User: A tyrosine sits in a loop just beyond a helix of my target, a DUF3437 domain-containing protein from Opisthokonta. How does this nanobody meet it?

Target: MFQKRFYEWSRESDERIRHAGVLALSAIVLAYPYSVPSFLPEVLMQLCPHTSDKQPMQGTAKKALSEFKRTHQDSWHEHKMQFSEDQLSILTDLLVSPNYYV

Starting nanobody: QVQLQESGGGLEQAGDSLRLSCAASGLTSSNDTSGWFRQAPGKEREFVAYIDSGGILIYYTNSVKGRFTISRDNAKNTVYLQMNSLKPEDTAVYYCARFVFALVGDGLDVSEYWGQGTQVTVSS

A model of the two together, with the target as the first chain:
């Protein structure tokens, strides 16, 4: 399972391996700018903590999540249906207000 | 079936520039990330540069940062490596790679494709 491997890399203390994992998770998010395949919500959950990681992991994660917001905002009312309430709660500060997309 | 073709390698003097191309055939979507890797004689293949499907994330190994530029043209299904300020240490066979993402059942699958390589030689 490639997603699990990339997640494990993103948790490593070695910064080169951790950044490779964060890059891999980010690449998956960026490959689906207008759709939400079933694996994508969990990839986003694995990526979100790196917005508080050290550089370059922080910059990589923030850029991927910012681009996710930009490309999904027009269809968010449909796309959010693929996410659980807990996942949406985590994403709220990274996306426009839930009232905008309701 | 996906096939990658590198081109643009050759003999250059230190300080010169060279542009590598990697054209893909049989790849009909942009759901991929791409990279350049190189292998000098007697050494392991090493990462050089990376670009995501939309060109949003771009990263380089430290030894080429500031000298090499990766780019892609999704309409031509081609990835480029512009190599400026070449050094003898850049001498290697350069490989392009594509990592294509797909949904298989309920999970992510990643298909890995490699070119056959193009030789770059930099003399002092």
């Amino acid at each position: 399972m490639f997603q699990k491997r990339f997640y494990e890399w993103s948790r490593e203390s070695d910064e080169r391996i951790r950044h490779a994992g964060v890059l891999a998770l980010s690449a998956i998010v960026l490959a689906y700018p207008y759709s939400v395949p079933s694996f994508l919500p969990e990839v986003l959950m694995q990526l979100c903590p790196h917005t508080s990681d050290k550089q370059p992991m922080q910059g990589t994660a923030k850029k991927a999540l910012s681009e996710f917001k930009r490309t999904h905002q027009d269809s968010w009312h449909e796309h959010k249906m693929q996410f659980s309430e807990d996942q949406l709660s985590i994403l709220t500060d990274l996306l426009v207000s839930p009232n905008y997309y309701v | 079936q996906v096939q990658l073709q590198e081109s643009g390698g050759g003999l250059e003097q230190a300080g010169d520039s060279l542009r590598l191309s990697c054209a893909a055939s049989g790849l009909t979507s942009s759901n991929d990330t791409s990279g350049w890797f190189r292998q000098a004689p007697g050494k392991e293949r090493e990462f050089v540069a990376y670009i995501d499907s939309g060109g949003i994330l771009i990263y380089y190994t430290n030894s080429v940062k500031g000298r090499f530029t990766i780019s892609r043209d999704n309409a031509k299904n081609t990835v480029y490596l512009q190599m400026n300020s070449l050094k003898p240490e850049d001498t290697a066979v350069y490989y392009c790679a594509r990592f294509v993402f797909a949904l298989v059942g309920d999970g992510l699958d990643v298909s890995e494709y490699w070119g056959q390589g193009t030789q770059v030689t930099v003399s002092s």

Reply: All structures and outcomes here are computed predictions, plausible but untested. Numbering is sequential along each chain. That tyrosine, the target's Tyr32, meets the binder's Asn31 in CDR1 and Phe101 in CDR3, while CDR2 lies against the target's Leu23, Leu30 and Lys63.

User: Each change I name is in the binder, and the residues it touches are the target's. Ile56 in CDR2 contacts Leu30, Lys63 and Glu67; Asp106 in CDR3 hydrogen-bonds through its backbone to Ser38. Does binding rise after Ile56→Asp and Asp106→Ser?

Reply: No, predicted binding falls sharply, with no reliable placement. Aspartate may suit neither greasy Leu30 nor acidic Glu67.

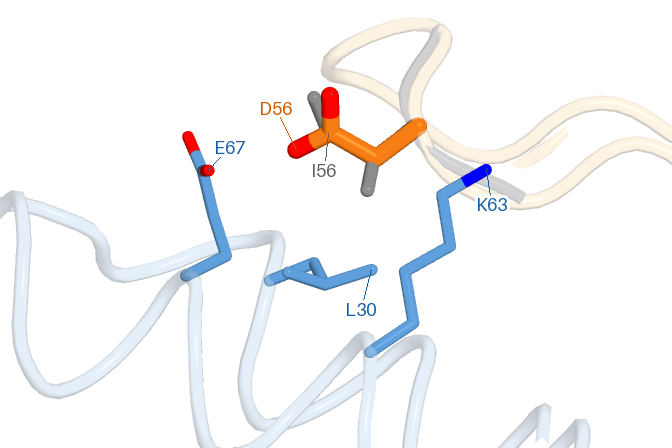
Ile56→Asp, overlaid on the earlier pose near Leu30, Lys63 and Glu67, with the old side chain gray, the new orange and target residues blue. Only one of the repeated predictions is pictured each time, with dashes for its possible hydrogen bonds; only those that persist from model to model count as bonds in the text.

User: Are Asp52→Phe, Ile56→Met, Asp106→Ser and Asp109→Met expected to increase affinity? Asp52 in CDR2 rests on Leu30, and Asp109 in CDR3 grazes Phe2.

Reply: No, a large decrease is expected, and the pose is uncertain. Phenylalanine might crowd the helix, but no change is isolated.

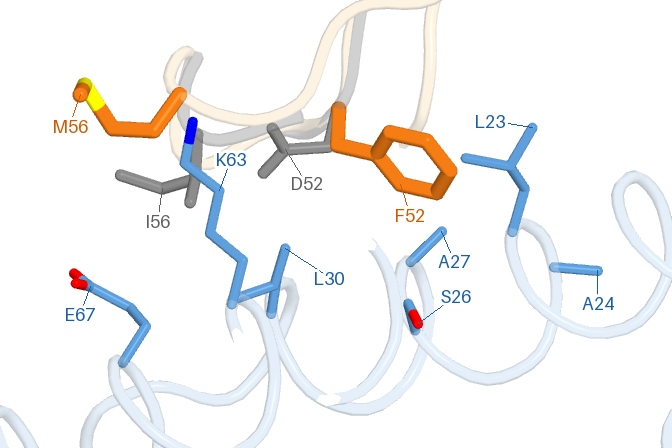
Ile56→Met and Asp52→Phe, overlaid near Ala27, Leu30 and Lys63.

User: In CDR2, Ser53 hydrogen-bonds to Leu30's backbone, while Tyr59 contacts His19 and Leu23 and bonds to Thr60. Are Ser53→Tyr and Tyr59→Gln favourable?

Reply: They are predicted to be very unfavourable, leaving no dependable pose. Losing a compact hydrogen-bond donor and a broad ring could each hurt.

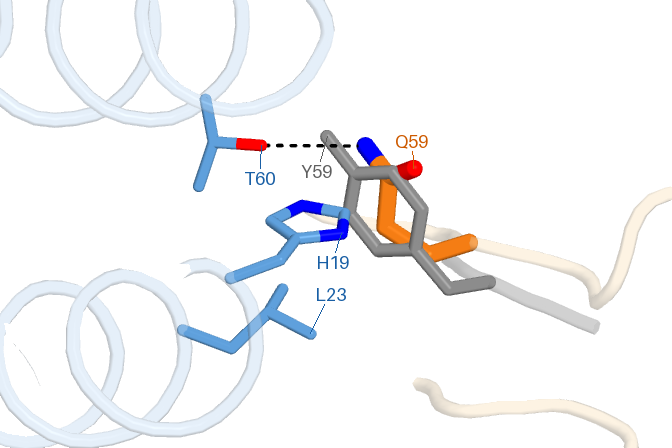
Tyr59→Gln beside His19, Leu23 and Thr60.

User: In CDR3, Phe101 covers Ala27, Ile28, Ala31 and Tyr32, and Leu108 meets Gln3, Ile28 and Phe39. Does binding rise after Phe101→Leu and Leu108→His?

Reply: No, modelled binding drops steeply and the docking is unclear. Polar histidine may fit this oily patch poorly.

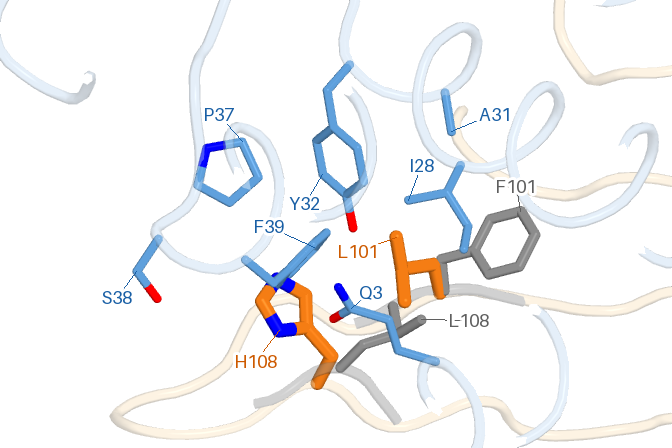
Phe101→Leu and Leu108→His, overlaid near Ile28, Tyr32 and Phe39.

User: Leu57 in CDR2 lies against Leu30, Thr60 and Lys63. Should Leu57→Asp with Leu108→Lys increase affinity?

Reply: No, a decrease is expected, without a trustworthy pose. Both put charge against hydrophobic surface, probably at a cost in shed water.

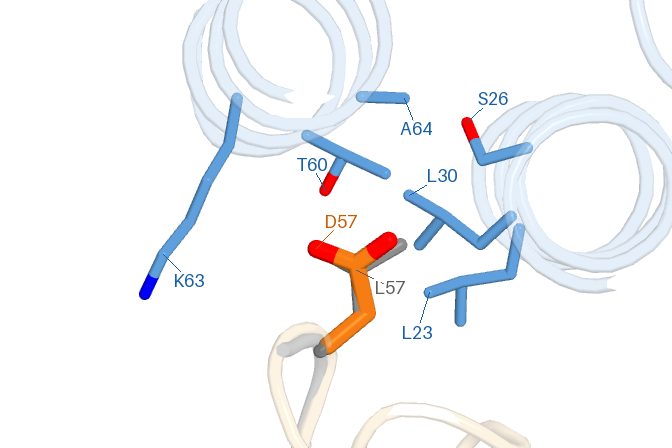
Leu57→Asp, overlaid near Leu30, Thr60 and Lys63.

User: Are Ile56→Val, beside Leu30, Lys63 and Glu67, and Asp106→Lys, at Ser38, favourable?

Reply: They are neutral in the prediction, so the starting design remains the running best. Both keep their contacts. Valine is still branched and nonpolar, and a backbone bond can plausibly survive a charge reversal.

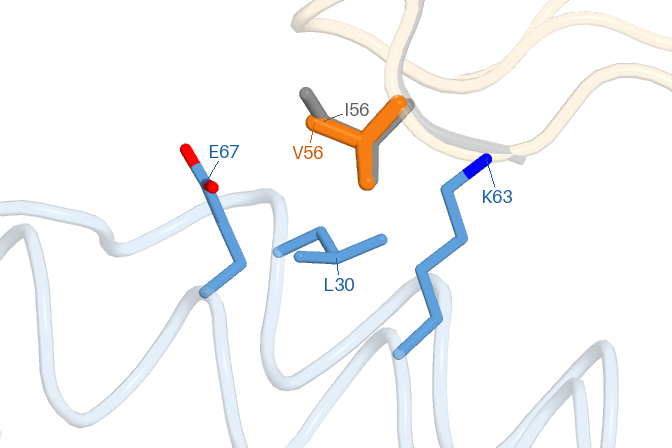
Ile56→Val beside Leu30, Lys63 and Glu67.

User: Thr33 in CDR1 brushes Ala27, and Gly107 in CDR3 brushes Phe39. Does binding rise after Thr33→Arg and Gly107→Ser?

Reply: No, computed binding falls a long way, with no settled pose. Arginine may be too bulky here, or the loop may need glycine's flexibility.

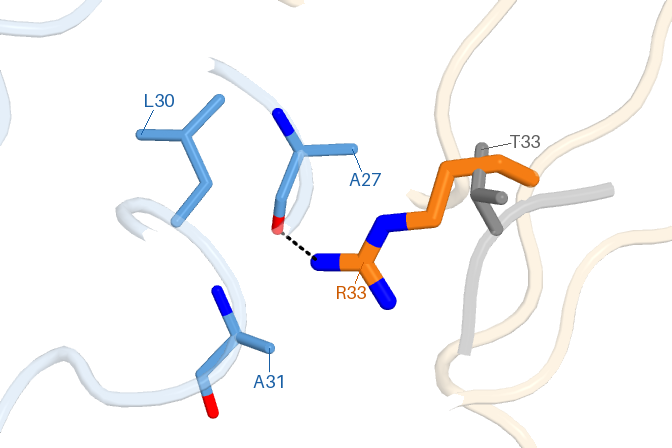
Thr33→Arg beside Ala27, Leu30 and Ala31.

User: Are Thr33→Ile, Ala102→Arg, Leu103→Glu and Asp106→Thr expected to increase affinity? In CDR3, Ala102 skims Tyr32 and Phe39, and Leu103 leans on Phe39.

Reply: Yes, an increase is expected, and this candidate becomes the running best. Glu103 contacts Pro37 and Phe39 and hydrogen-bonds to Ser38's backbone and side chain. Ile33 settles on Ala27, Thr106 keeps the backbone bond, and Arg102 finds no lasting partner. The binder's Leu57 gains Ser26, though Ser53 loses its bond and Phe101 leaves Tyr32. Glutamate's bonds are a plausible cause, but it is not tested alone.

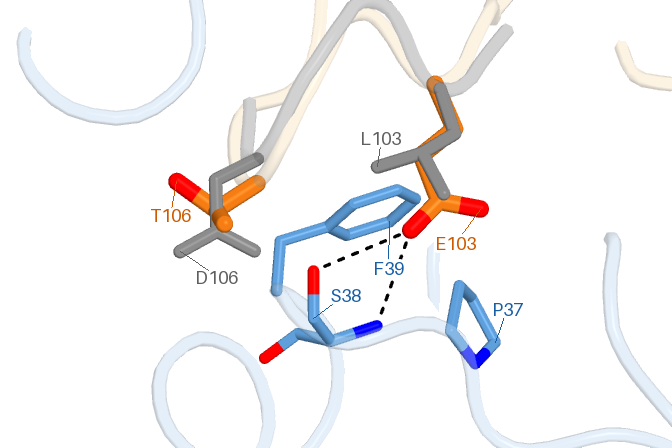
Leu103→Glu and Asp106→Thr beside Pro37, Ser38 and Phe39.

User: Phe101 now covers Ala27, Ile28 and Ala31, while Arg102 holds nothing steadily. Are Phe101→Leu and Arg102→Ala favourable?

Reply: The prediction is neutral, and neither is kept. Leu101 retains only Ile28, Ala102 has no steady contact, and Glu103 loses its Ser38 bonds. The contacts do not explain this tolerance, which casts doubt on those bonds as the cause of the earlier gain.

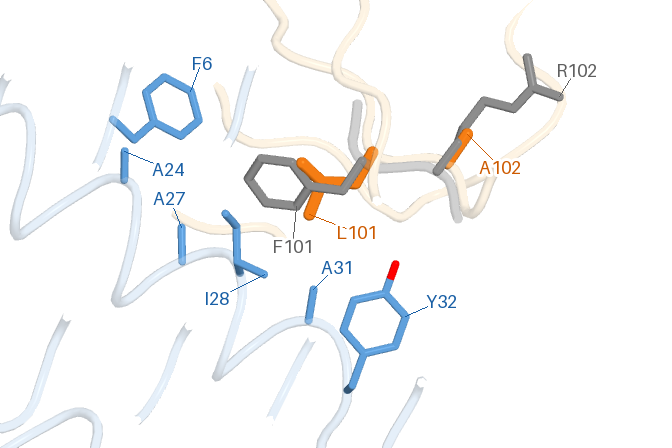
Phe101→Leu and Arg102→Ala near Ala27, Ile28 and Tyr32.

User: Does binding rise after Ile33→Val, Leu57→Phe, Tyr59→Leu and Leu108→Gly? The old residues contact Ala27, Leu30, Leu23 and Ile28 respectively, among others.

Reply: No, predicted binding falls heavily, and placement is unreliable. Glycine removes a hydrophobic anchor, one of several possible causes.

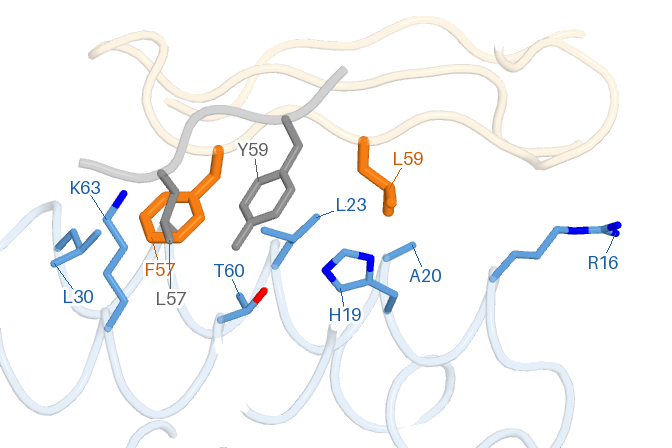
Leu57→Phe and Tyr59→Leu near His19, Leu23 and Leu30.

User: Should Leu57→Asn and Leu108→Asp increase affinity? These leucines still sit by Leu30 and by Ile28 and Phe39.

Reply: No, a large decrease is expected, with the pose unresolved. Short polar groups probably cannot replace leucine's nonpolar packing.

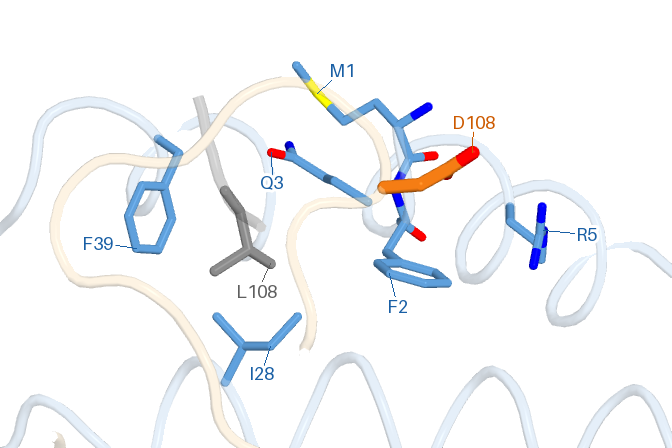
Leu108→Asp, overlaid near Gln3, Ile28 and Phe39.

User: Tyr50 in CDR2 touches Leu23, and Thr106's backbone bonds to Ser38. Are Tyr50→Met and Thr106→Lys favourable?

Reply: Yes, they are predicted to be favourable, and both carry forward. Met50 has no steady contact and Lys106 keeps the bond. The binder's Phe101 regains its packing and backbone bond with Tyr32, while Leu57 loses Lys63 and Val110 loses Phe6. A smaller residue 50 may let the binder reseat.

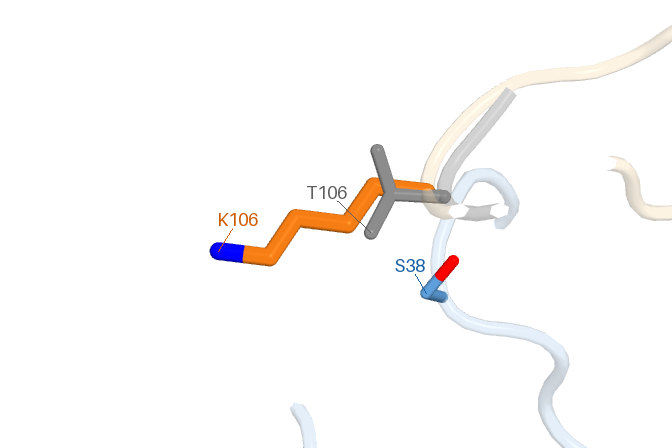
Thr106→Lys beside Ser38.

User: Ile33 rests on Ala27, and Leu57 on Ser26, Leu30 and Thr60. Does binding rise after Ile33→Asp and Leu57→Phe?

Reply: No, modelled binding falls sharply, with no convincing pose. A buried charge or an oversized ring could be responsible.

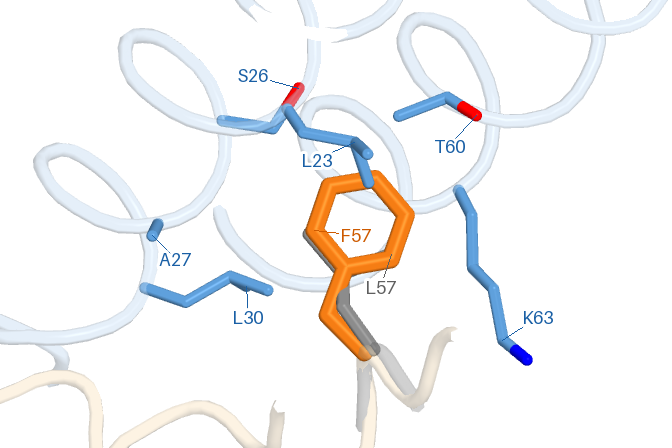
Leu57→Phe, overlaid near Ser26, Leu30 and Thr60.

User: Are Leu57→Met, Gly105→Trp, Gly107→Asp and Leu108→Phe expected to increase affinity? Both CDR3 glycines graze Ser38, and Gly107 also Phe39.

Reply: No, a large decrease is expected. Met57 adds Lys63 and Ala64, Asp107 bonds to Gln3, Phe108 keeps leucine's partners, and Trp105 finds no firm contact. However, the binder's Phe101 loses Ala31 and Tyr32, so replacing the glycines may distort CDR3.

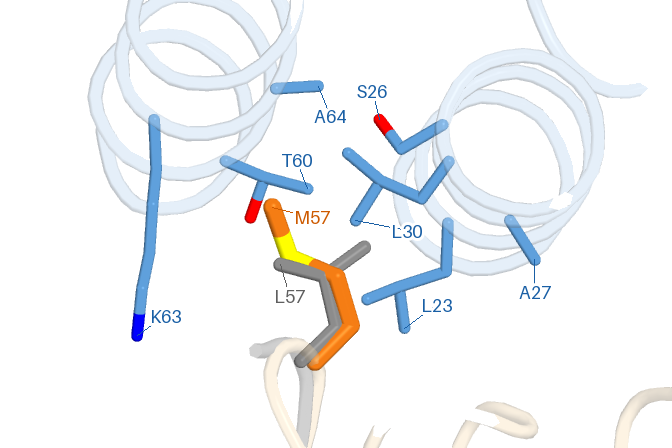
Leu57→Met near Leu30, Lys63 and Ala64.

User: Ile33 contacts Ala27, while Ile58 in CDR2 has no regular partner. Are Ile33→Thr and Ile58→Thr favourable?

Reply: Yes, the prediction is favourable, giving a new running best. The restored Thr33 touches Ala27, and Thr58 still lacks a steady contact. The binder's Asn31 and Ser53 bond to the backbones of Ala31 and Leu30, and Leu57 trades Ser26 for Leu23. Smaller threonine may let the loops sit closer.

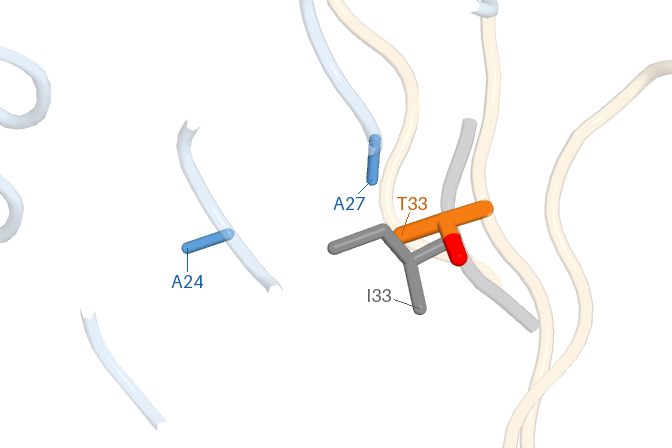
Ile33→Thr beside Ala24 and Ala27.

User: Arg102 skims Tyr32 and Phe39, and Asp109 skims Phe2. Does binding rise after Arg102→Pro and Asp109→Ile?

Reply: No, computed binding drops greatly. Pro102 touches Phe39 and makes a backbone bond to Tyr32, and Ile109 grazes Met1. The binder's Val104 gains Tyr32 and Pro37, but Asn31 loses Ala31 and Tyr32, and Phe101 loses its Tyr32 bond. Rigid proline may reshape the loop.

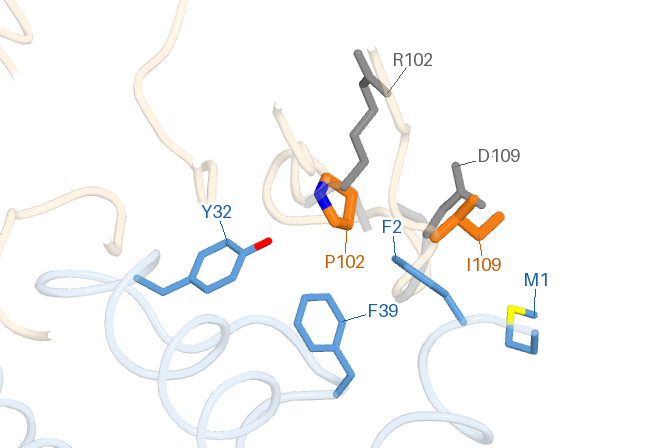
Arg102→Pro and Asp109→Ile near Met1, Phe2, Tyr32 and Phe39.

User: Met50 brushes Ala27, and Glu103 holds Pro37, Ser38 and Phe39. Should Met50→Tyr and Glu103→Pro increase affinity?

Reply: No, a large decrease is expected. Tyr50 regains Leu23, but Pro103 keeps only Phe39, and the binder's Asn31 and Thr33 lose Ala31 and Ala27. Proline cannot reproduce glutamate's bonds, and tyrosine may shift the neighbouring loops.

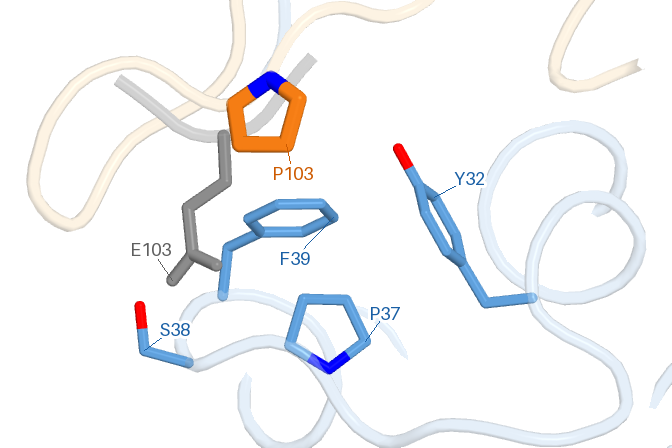
Glu103→Pro beside Pro37, Ser38 and Phe39.

User: Which design is best overall, and what does this target want?

Reply: The best carries Tyr50→Met, Ile58→Thr, Ala102→Arg, Leu103→Glu and Asp106→Lys. It has a confidently modelled interface and is predicted to bind far better than the start.

Final nanobody: QVQLQESGGGLEQAGDSLRLSCAASGLTSSNDTSGWFRQAPGKEREFVAMIDSGGILTYYTNSVKGRFTISRDNAKNTVYLQMNSLKPEDTAVYYCARFVFREVGKGLDVSEYWGQGTQVTVSS

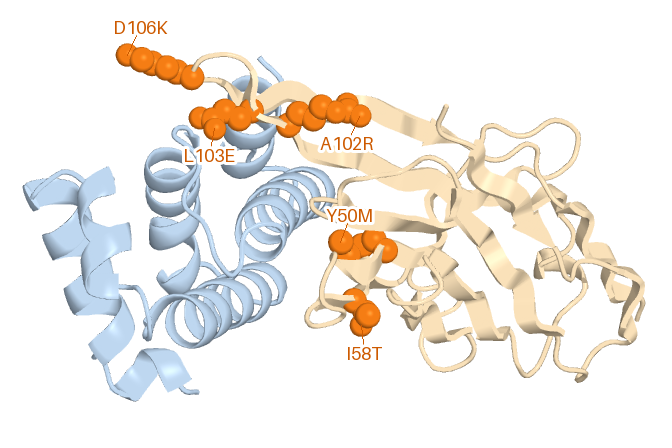
The whole final complex, with the target pale blue, the binder pale orange and side chains that differ from the start as orange spheres.

The predictions favour hydrophobic cover from the binder's Leu57 and Tyr59 around the target's Leu23, and from Phe101 and Leu108 around its Ile28. Leucine appears tolerable at 101, as does valine for Ile56.

They also favour polar partners for the target's exposed backbone: Asn31 for Ala31, Ser53 for Leu30 and Glu103 for Ser38. Binder position 106 bonds through its own backbone and accepts aspartate, threonine or lysine, while 33 suits a compact, uncharged residue.

The predictions disfavour replacing the binder's Leu57 or Leu108, charge at 33, proline at 102 or 103, and losing the CDR3 glycines. Every candidate combines changes, so these individual preferences remain inferences.